# Fitting a minibinder to a Xanthobacter phosphatase

How do you cover a protein surface that is part oil and part salt? This site mixes leucines and phenylalanines with charged side chains and exposed backbone. A binder has to shield the nonpolar patches while compensating the polar groups for any water they lose.

Our target is a low molecular weight phosphatase family protein from an unclassified Xanthobacter, and our binder has 63 residues. All structures and binding effects here are model predictions, and experiments might show something different.

Target sequence: MIARPSILFVCRDNAGLSLMAEAVAMHVSARVRAFSAAVGTPAPVDGAALEALHHAHIPADGLSSKPVELFALSGAPRVDLVVTLVDEAHRAARRLPWMHLMRLRTWHFEDVARQADPQARRVGYRRLLPDLRAAVSALLVREDGFASAA

Starting binder: LSEEIIRQFEEAAVEIEEFAEKKPSRKEFAKFLKKLAKKYPAIGAGIIIDVLGKDAIYRYFDN

Here is the predicted structure of the unmutated complex.
Amino acid sequence: MIARPSILFVCRDNAGLSLMAEAVAMHVSARVRAFSAAVGTPAPVDGAALEALHHAHIPADGLSSKPVELFALSGAPRVDLVVTLVDEAHRAARRLPWMHLMRLRTWHFEDVARQADPQARRVGYRRLLPDLRAAVSALLVREDGFASAA
Amino acid sequence: LSEEIIRQFEEAAVEIEEFAEKKPSRKEFAKFLKKLAKKYPAIGAGIIIDVLGKDAIYRYFDN
Repeated sequence: MIARPSILFVCRDNAGLSLMAEAVAMHVSARVRAFSAAVGTPAPVDGAALEALHHAHIPADGLSSKPVELFALSGAPRVDLVVTLVDEAHRAARRLPWMHLMRLRTWHFEDVARQADPQARRVGYRRLLPDLRAAVSALLVREDGFASAA
Repeated sequence: LSEEIIRQFEEAAVEIEEFAEKKPSRKEFAKFLKKLAKKYPAIGAGIIIDVLGKDAIYRYFDN
């Protein structure tokens, strides 16, 4: 029947931004299939990102950090669209041979994970979450109405 | 990715697919995934539940 869009959100280490995007997508849409991954070495889930989601009342259960290469394996979830959230993730994703078969969108958020100070990360994730939610919501409206052209 | 992770990922994906096709309840499926995470320690509970399990839920339970 009508395909539900399957979106993979990608950042450098899958510890914050991409997990937040995945959680937001699942929260604002019952139809989307959302996943997240790291183009680099996955890092432990950042409590600062989970706190931002909790503060916004967005469920964060079951989120994990994982490498993007899993999505190239046999049996992996189908992915219709890859969204890279930061410039470094986009550059790294382009170097993956199998990524050339994917629809790719590039977003340009601040890479909060680069802040060494945990308090700076808490502030950063909380501050960017509304913009991230707006971007995800706009993406899902577009993919519901017009992305099926692909 | 190591050869062991690839093997376990692909084997787990097959087992999840086969179990989901039998149309278990959500509760039965959740118990199955927890058991499967112990069977495949190289990929671990996060990948079993968050990636493979969630995909099966999308395909077999959520329409």

The binder approaches mainly with its first and third helices. Each candidate carries a few swaps in the binder and is compared with the baseline, the best design up to that point.

## 1. I47V+D50E+L52E

We begin on the third helix. I47 rests against target L70, D50 hydrogen-bonds to target S64 and forms a salt bridge with K66, and L52 grazes target G75. The candidate ranks far lower, and its position on the target is uncertain. Perhaps the cost lies in adding charge at 52 or lengthening an acid that already sits near target E22, but we have no reliable contacts to check.

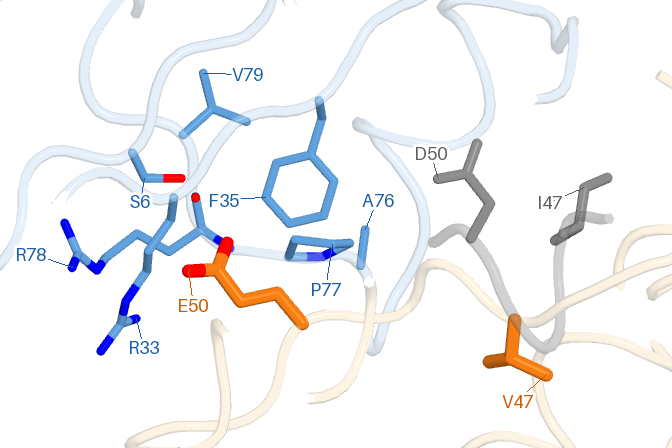
D50E and I47V, overlaid on the baseline pose near target R33, F35 and P77, with old side chains gray, new ones orange and target residues blue. The close-ups each come from a single predicted structure, whose polar contacts are dashed; the text follows the consensus of the predictions, so the two can differ.

## 2. I6F+G46W

Here two aromatic rings come in. I6 lies against target L73, while G46 only brushes target S64. Predicted affinity decreases sharply. F6 still meets L73 and W46 reaches target G62 and S64, but binder L1 loses touch with L73. The added bulk may disturb the fit of its neighbours.

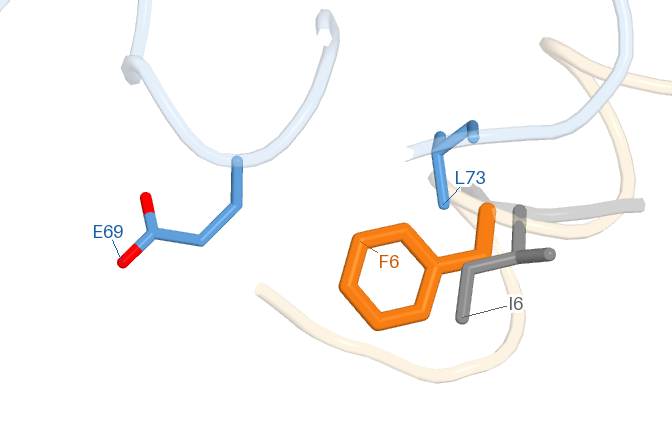
I6F beside target E69 and L73.

## 3. I6V+D50N

Now we shorten I6, the partner of target L73, and neutralize D50, which sits between target E22 and K66 and bonds to S64. The ranking is essentially unchanged, so the baseline stays. V6 still reaches L73, and N50 bonds to the backbone of target G62 instead. Losing the attraction to K66 may roughly offset relieving the repulsion from E22.

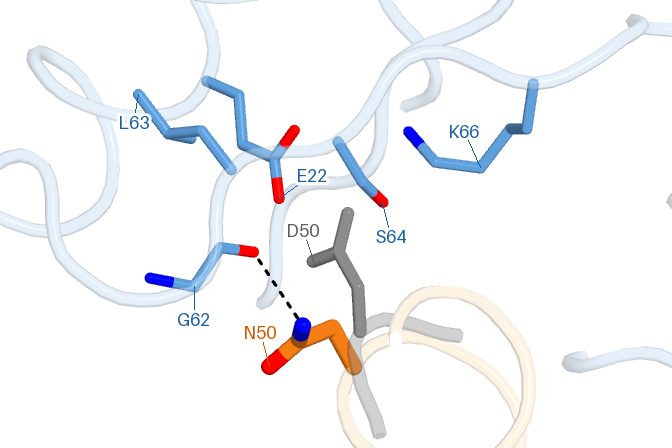
D50N among target E22, G62, S64 and K66.

## 4. D50N+N63P

The same swap at D50, with its S64 bonds and K66 salt bridge, is paired with proline at N63, which skims target R4. This candidate is predicted to bind better and becomes the baseline. N50 lies against target G62 and hydrogen-bonds to S64, while P63 lightly touches target R4 and R33. A neutral amide that keeps an S64 bond could help, as could a stiffer tail; neither is tested alone.

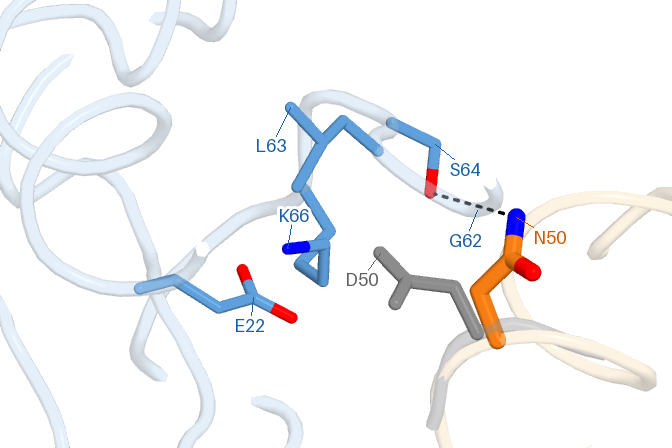
D50N with target S64 and neighbouring E22, G62 and K66.

## 5. K34R+G46A

Binder K34, on the second helix, has no lasting contact with the target, and G46 just grazes target S64. These swaps are predicted to diminish binding greatly, leaving no dependable bound structure. With tryptophan also in a lower-ranked candidate, we might suspect that position 46 favors glycine, though K34R could contribute.

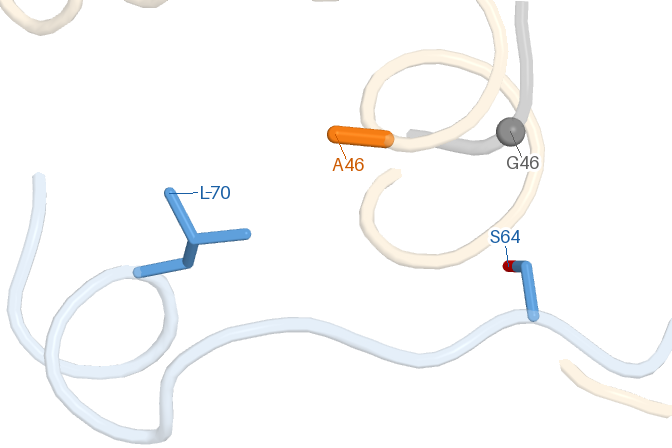
G46A, overlaid on the baseline pose near target S64 and L70.

## 6. F9Y+E10Y+N50Y

Next come three tyrosines. F9 nestles among target L70, L73 and A76, E10 hydrogen-bonds to the backbone of target S74, and N50 bonds to target S64. The result ranks much lower. Y9 gains a hydrogen bond to the L70 backbone, but Y10 and Y50 merely lean on the target. The lost polar pairings plausibly outweigh the new one.

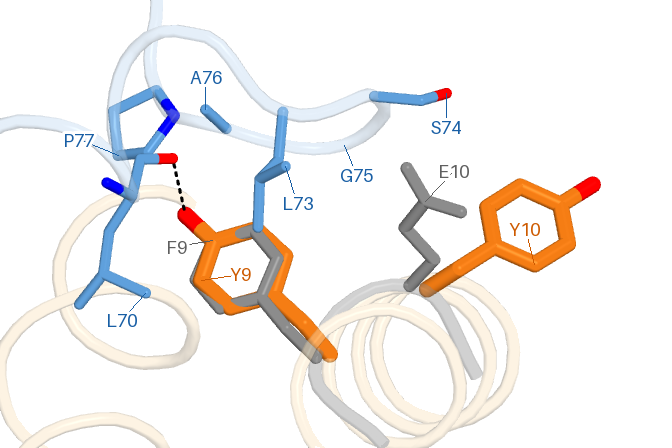
F9Y and E10Y along target L70, L73, S74 and A76.

## 7. F9I+V51A

Both swaps shrink nonpolar side chains: F9, against target L70, L73 and A76, and V51, against target K66, F71 and P77. Predicted affinity decreases steeply, and the binder cannot be placed with confidence. A likely explanation is that both helices lose buried surface at once.

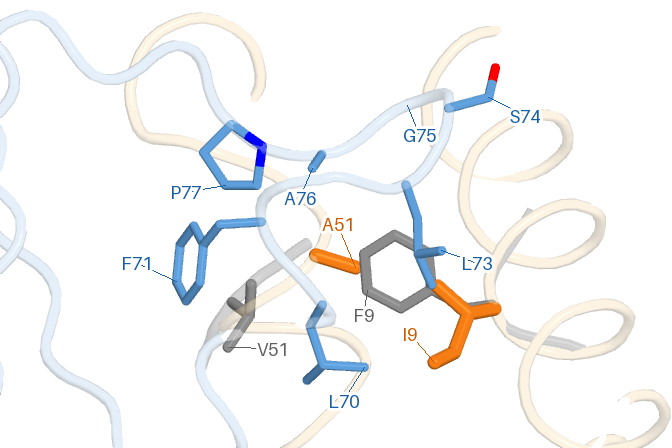
F9I and V51A, overlaid on the baseline pose near target L70, F71, L73 and P77.

## 8. I6V+I47V+I49F

I6 touches target L73, I47 touches target L70, and I49 makes no regular target contact. Together these swaps are predicted to boost binding, and we carry all three forward. Both valines keep their leucine partners, and F49 stays out of the interface. The contacts therefore don't explain the gain, although the ring might improve packing within the binder.

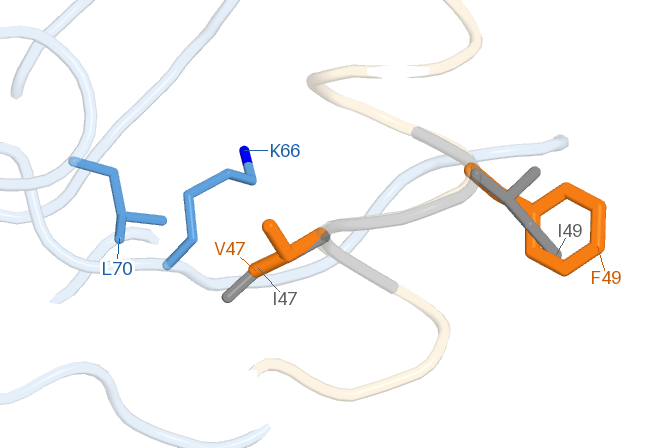
I47V and I49F, shown with target K66 and L70.

## 9. L1F+V6A+R59P

L1 covers target P67, E69, L70 and L73, V6 meets L73, and R59 brushes target R33. This candidate is predicted to bind far worse. F1 and A6 keep the same partners, yet binder E10 loses its bond to target S74, and binder D55 and Y58 lose contact with target P77 and R33, respectively. Proline cannot donate a backbone hydrogen bond, so it may distort the end of the third helix.

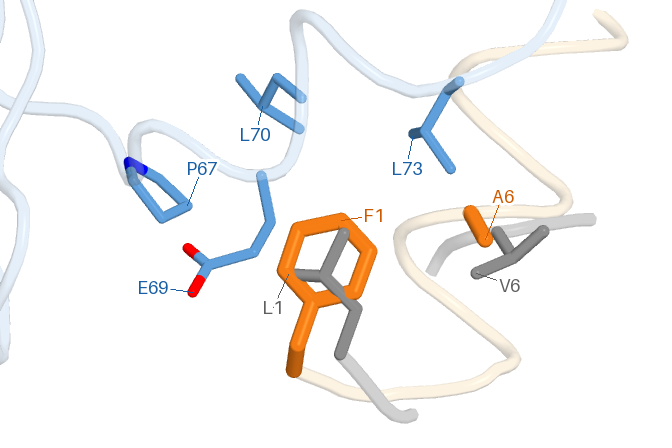
L1F and V6A against target P67, E69, L70 and L73.

## 10. D62E+P63E

Turn to the binder's tail. In this baseline, D62 and P63 both hydrogen-bond to target R4 through their backbones, and D62 adds a salt bridge. The candidate ranks lower. E62 keeps the salt bridge, but the backbone bonds disappear and E63 has no stable partner. The tail's shape seems to matter more than extra negative charge.

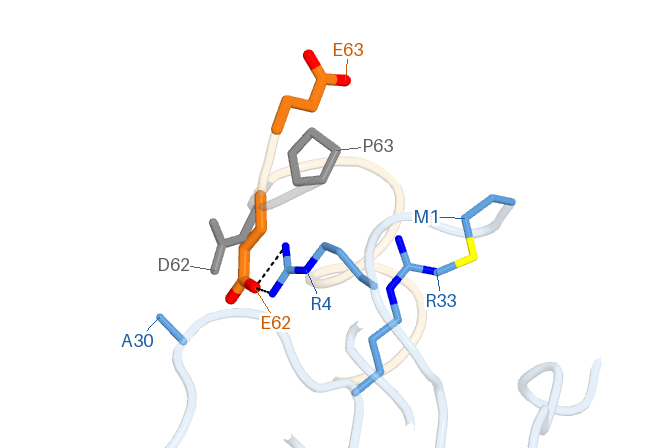
D62E and P63E near target R4, A30 and R33.

## 11. E10L+D62E

E10 bonds to the backbone of target S74, and D62 holds target R4 through both backbone and side chain. Predicted affinity decreases heavily. L10 touches S74 without a hydrogen bond, and E62 again retains only the salt bridge. The previous candidate shared D62E and fell less, which suggests, without proving, that the bond at position 10 is valuable.

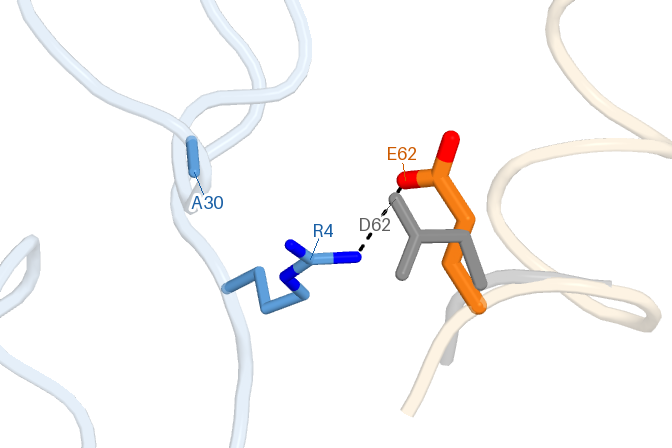
D62E with target R4 and A30.

## 12. F9H+K54R

F9 sits in the nonpolar patch around target L70. K54 forms a salt bridge with target E22, bonds to the A34 backbone and lies along M26 and F35. The swaps are predicted to diminish binding severely. The binder shifts, H9 disengages, and R54 keeps E22 and M26 but loses A34 and F35. Hydrogen bonds from binder E10, N50 and D62 also go. Histidine may be too polar for its patch, and arginine may fit poorly despite having the same charge as lysine.

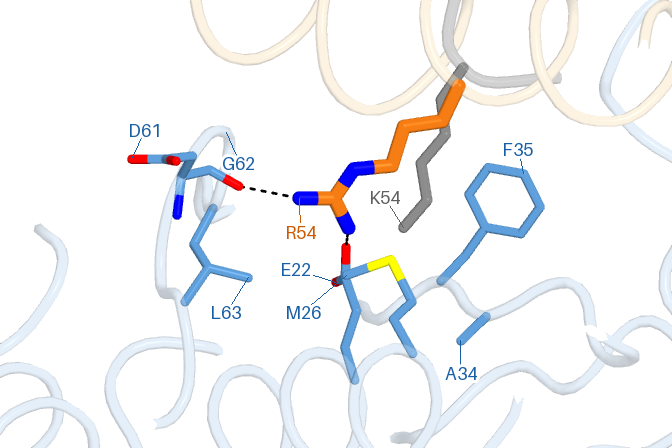
K54R among target E22, M26, A34 and F35.

## 13. L1M+I57T

L1 spreads over target P67, E69, L70 and L73, whereas I57 has no consistent target partner. The candidate ranks higher and takes over as the baseline. M1 keeps E69, L70 and L73 but gives up P67, and T57 stays clear of the target. Methionine's flexibility might suit this edge, but nothing in the contacts accounts for the improvement.

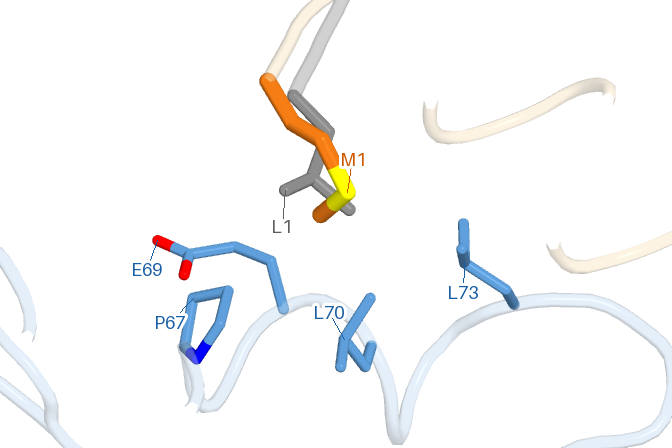
L1M beside target P67, E69, L70 and L73.

## 14. F9M+R59K

Now methionine replaces F9, against target L70, L73 and A76, and lysine replaces R59, which lightly meets target R33. We get a candidate predicted to bind much worse. M9 keeps the same neighbours and K59 makes no lasting contact, while binder E10 and Y58 lose their bonds to the backbones of target S74 and A34. Perhaps the rigid phenyl ring helps hold the binder where those bonds can form.

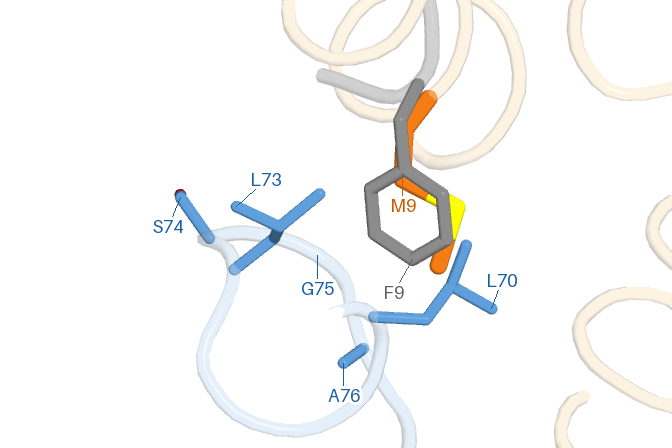
F9M with target L70, L73, S74 and A76.

## 15. G46N+P63D

Both old residues sit at the fringe, G46 by target S64 and P63 by target R4 and R33. Predicted affinity decreases. That happens even though N46 hydrogen-bonds to S64 and binder D62 gains a salt bridge with R4. D63 finds no partner, and binder D55 leaves target F35. Glycine and proline may supply backbone shapes worth more than the added bonds.

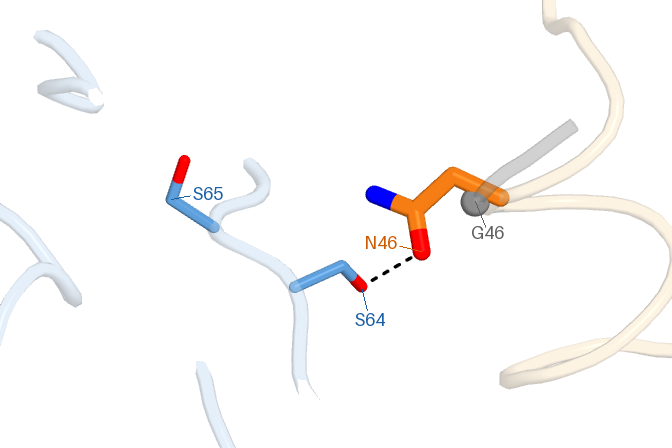
G46N next to target S64 and S65.

## 16. Y58L+D62K+P63E

Y58 lies over target R33 and F35 and bonds to the A34 backbone, D62 bonds to target R4, and P63 grazes R4 and R33. This combination ranks lower. L58 touches target R4, M26 and R33 and makes a backbone bond to R4, but loses A34 and F35. Neither tail residue engages, and binder N50 trades its bond to target S64 for one to G62. Leucine lacks tyrosine's ring and hydroxyl, and lysine is probably a poor neighbour for R4.

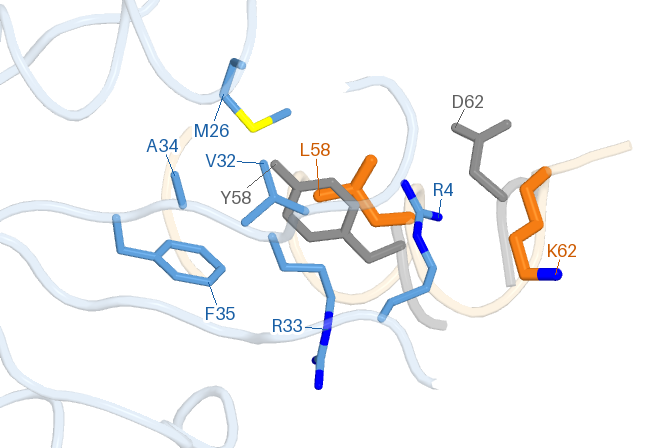
Y58L and D62K near target R4, M26, R33, A34 and F35.

## 17. E10Y+V47Y+K54V

E10 bonds to target S74, V47 rests on target L70, and K54 links target E22 and A34. The candidate is predicted to bind far worse, with no trustworthy placement. Valine cannot reproduce lysine's salt bridge or side-chain hydrogen bond, and the tyrosines may crowd their sites, but we cannot divide the cost among them.

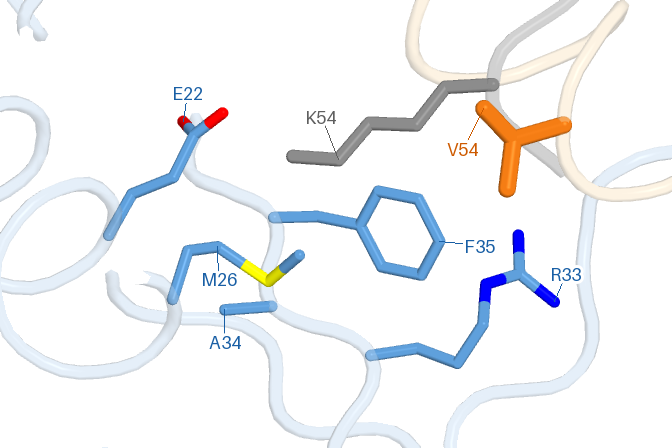
K54V, shown with target E22, M26, A34 and F35.

## 18. E10D+D55E

These swaps keep charge and change length. E10 reaches the backbone of target S74, and D55 lies against target F35 and P77. The ranking drops far lower. D10 only skims target L73, S74 and G75, while E55 gains a salt bridge with target R33 but leaves F35. Aspartate appears too short for the S74 bond, and the new ion pair does not rescue the candidate.

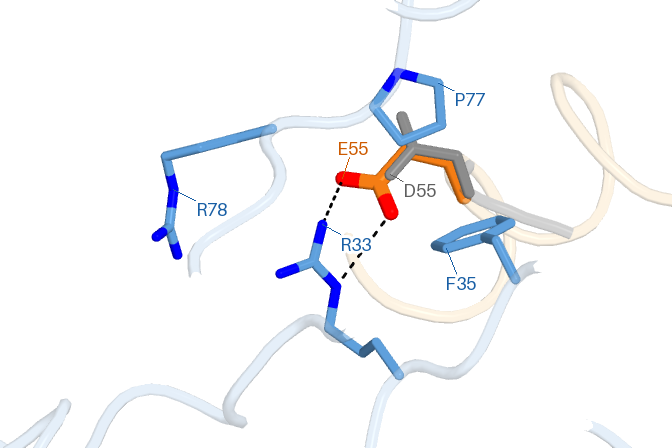
D55E among target R33, F35, P77 and R78.

## 19. K54M+D55V

Two charged residues become nonpolar: K54, paired with target E22 and A34, and D55, beside target F35 and P77. This is predicted to diminish binding substantially. M54 touches target R33 and F35, and V55 keeps P77, but the salt bridge and A34 bond are gone. Binder E10, N50 and Y58 also lose their bonds to target S74, S64 and A34. Lysine's charged tip may help align the wider interface.

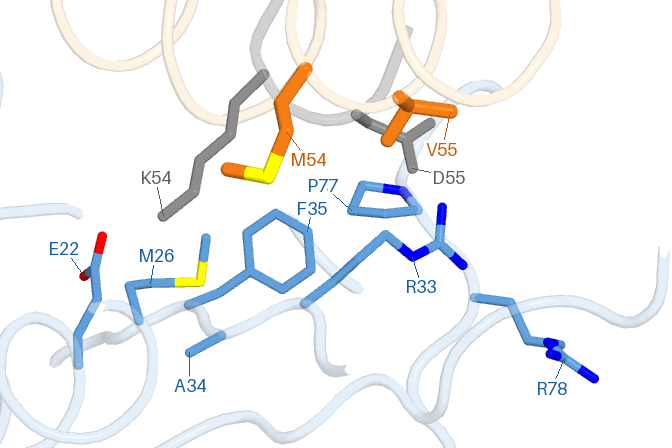
K54M and D55V near target E22, R33, F35 and P77.

## What this target wants

The best design is candidate 13, which carries L1M+I6V+I47V+I49F+D50N+I57T+N63P. It ranks far higher than the starting binder, and its interface is predicted with confidence.

Final binder: MSEEIVRQFEEAAVEIEEFAEKKPSRKEFAKFLKKLAKKYPAIGAGVIFNVLGKDATYRYFDP

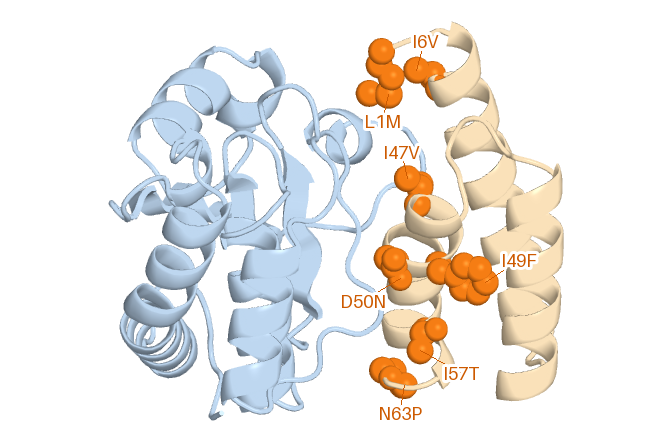
The final complex, with the target pale blue, the binder pale orange and side chains that differ from the start as orange spheres.

Because swaps always arrive together, preferences at single positions remain inferences. The predictions favor a nonpolar cover for target L70 and L73, with phenylalanine at binder position 9, methionine at 1, and compact branched side chains at 6 and 47. Binder V51 extends that cover to target F71 and P77.

Around it, they favor polar groups with a particular reach. Binder E10 meets the backbone of target S74, neutral N50 meets S64, and K54 pairs with E22. Binder K54 and Y58 both bond to the target's A34 backbone and, with D55, lie against F35. Binder D62, followed by proline, holds the tail near target R4.

The predictions discourage replacing binder F9, E10 or K54, even with close relatives, as well as adding a side chain at 46, proline at 59 or an acid at 63. Above all, they favor preserving the hydrogen bonds to the target's backbone over collecting new contacts at their expense.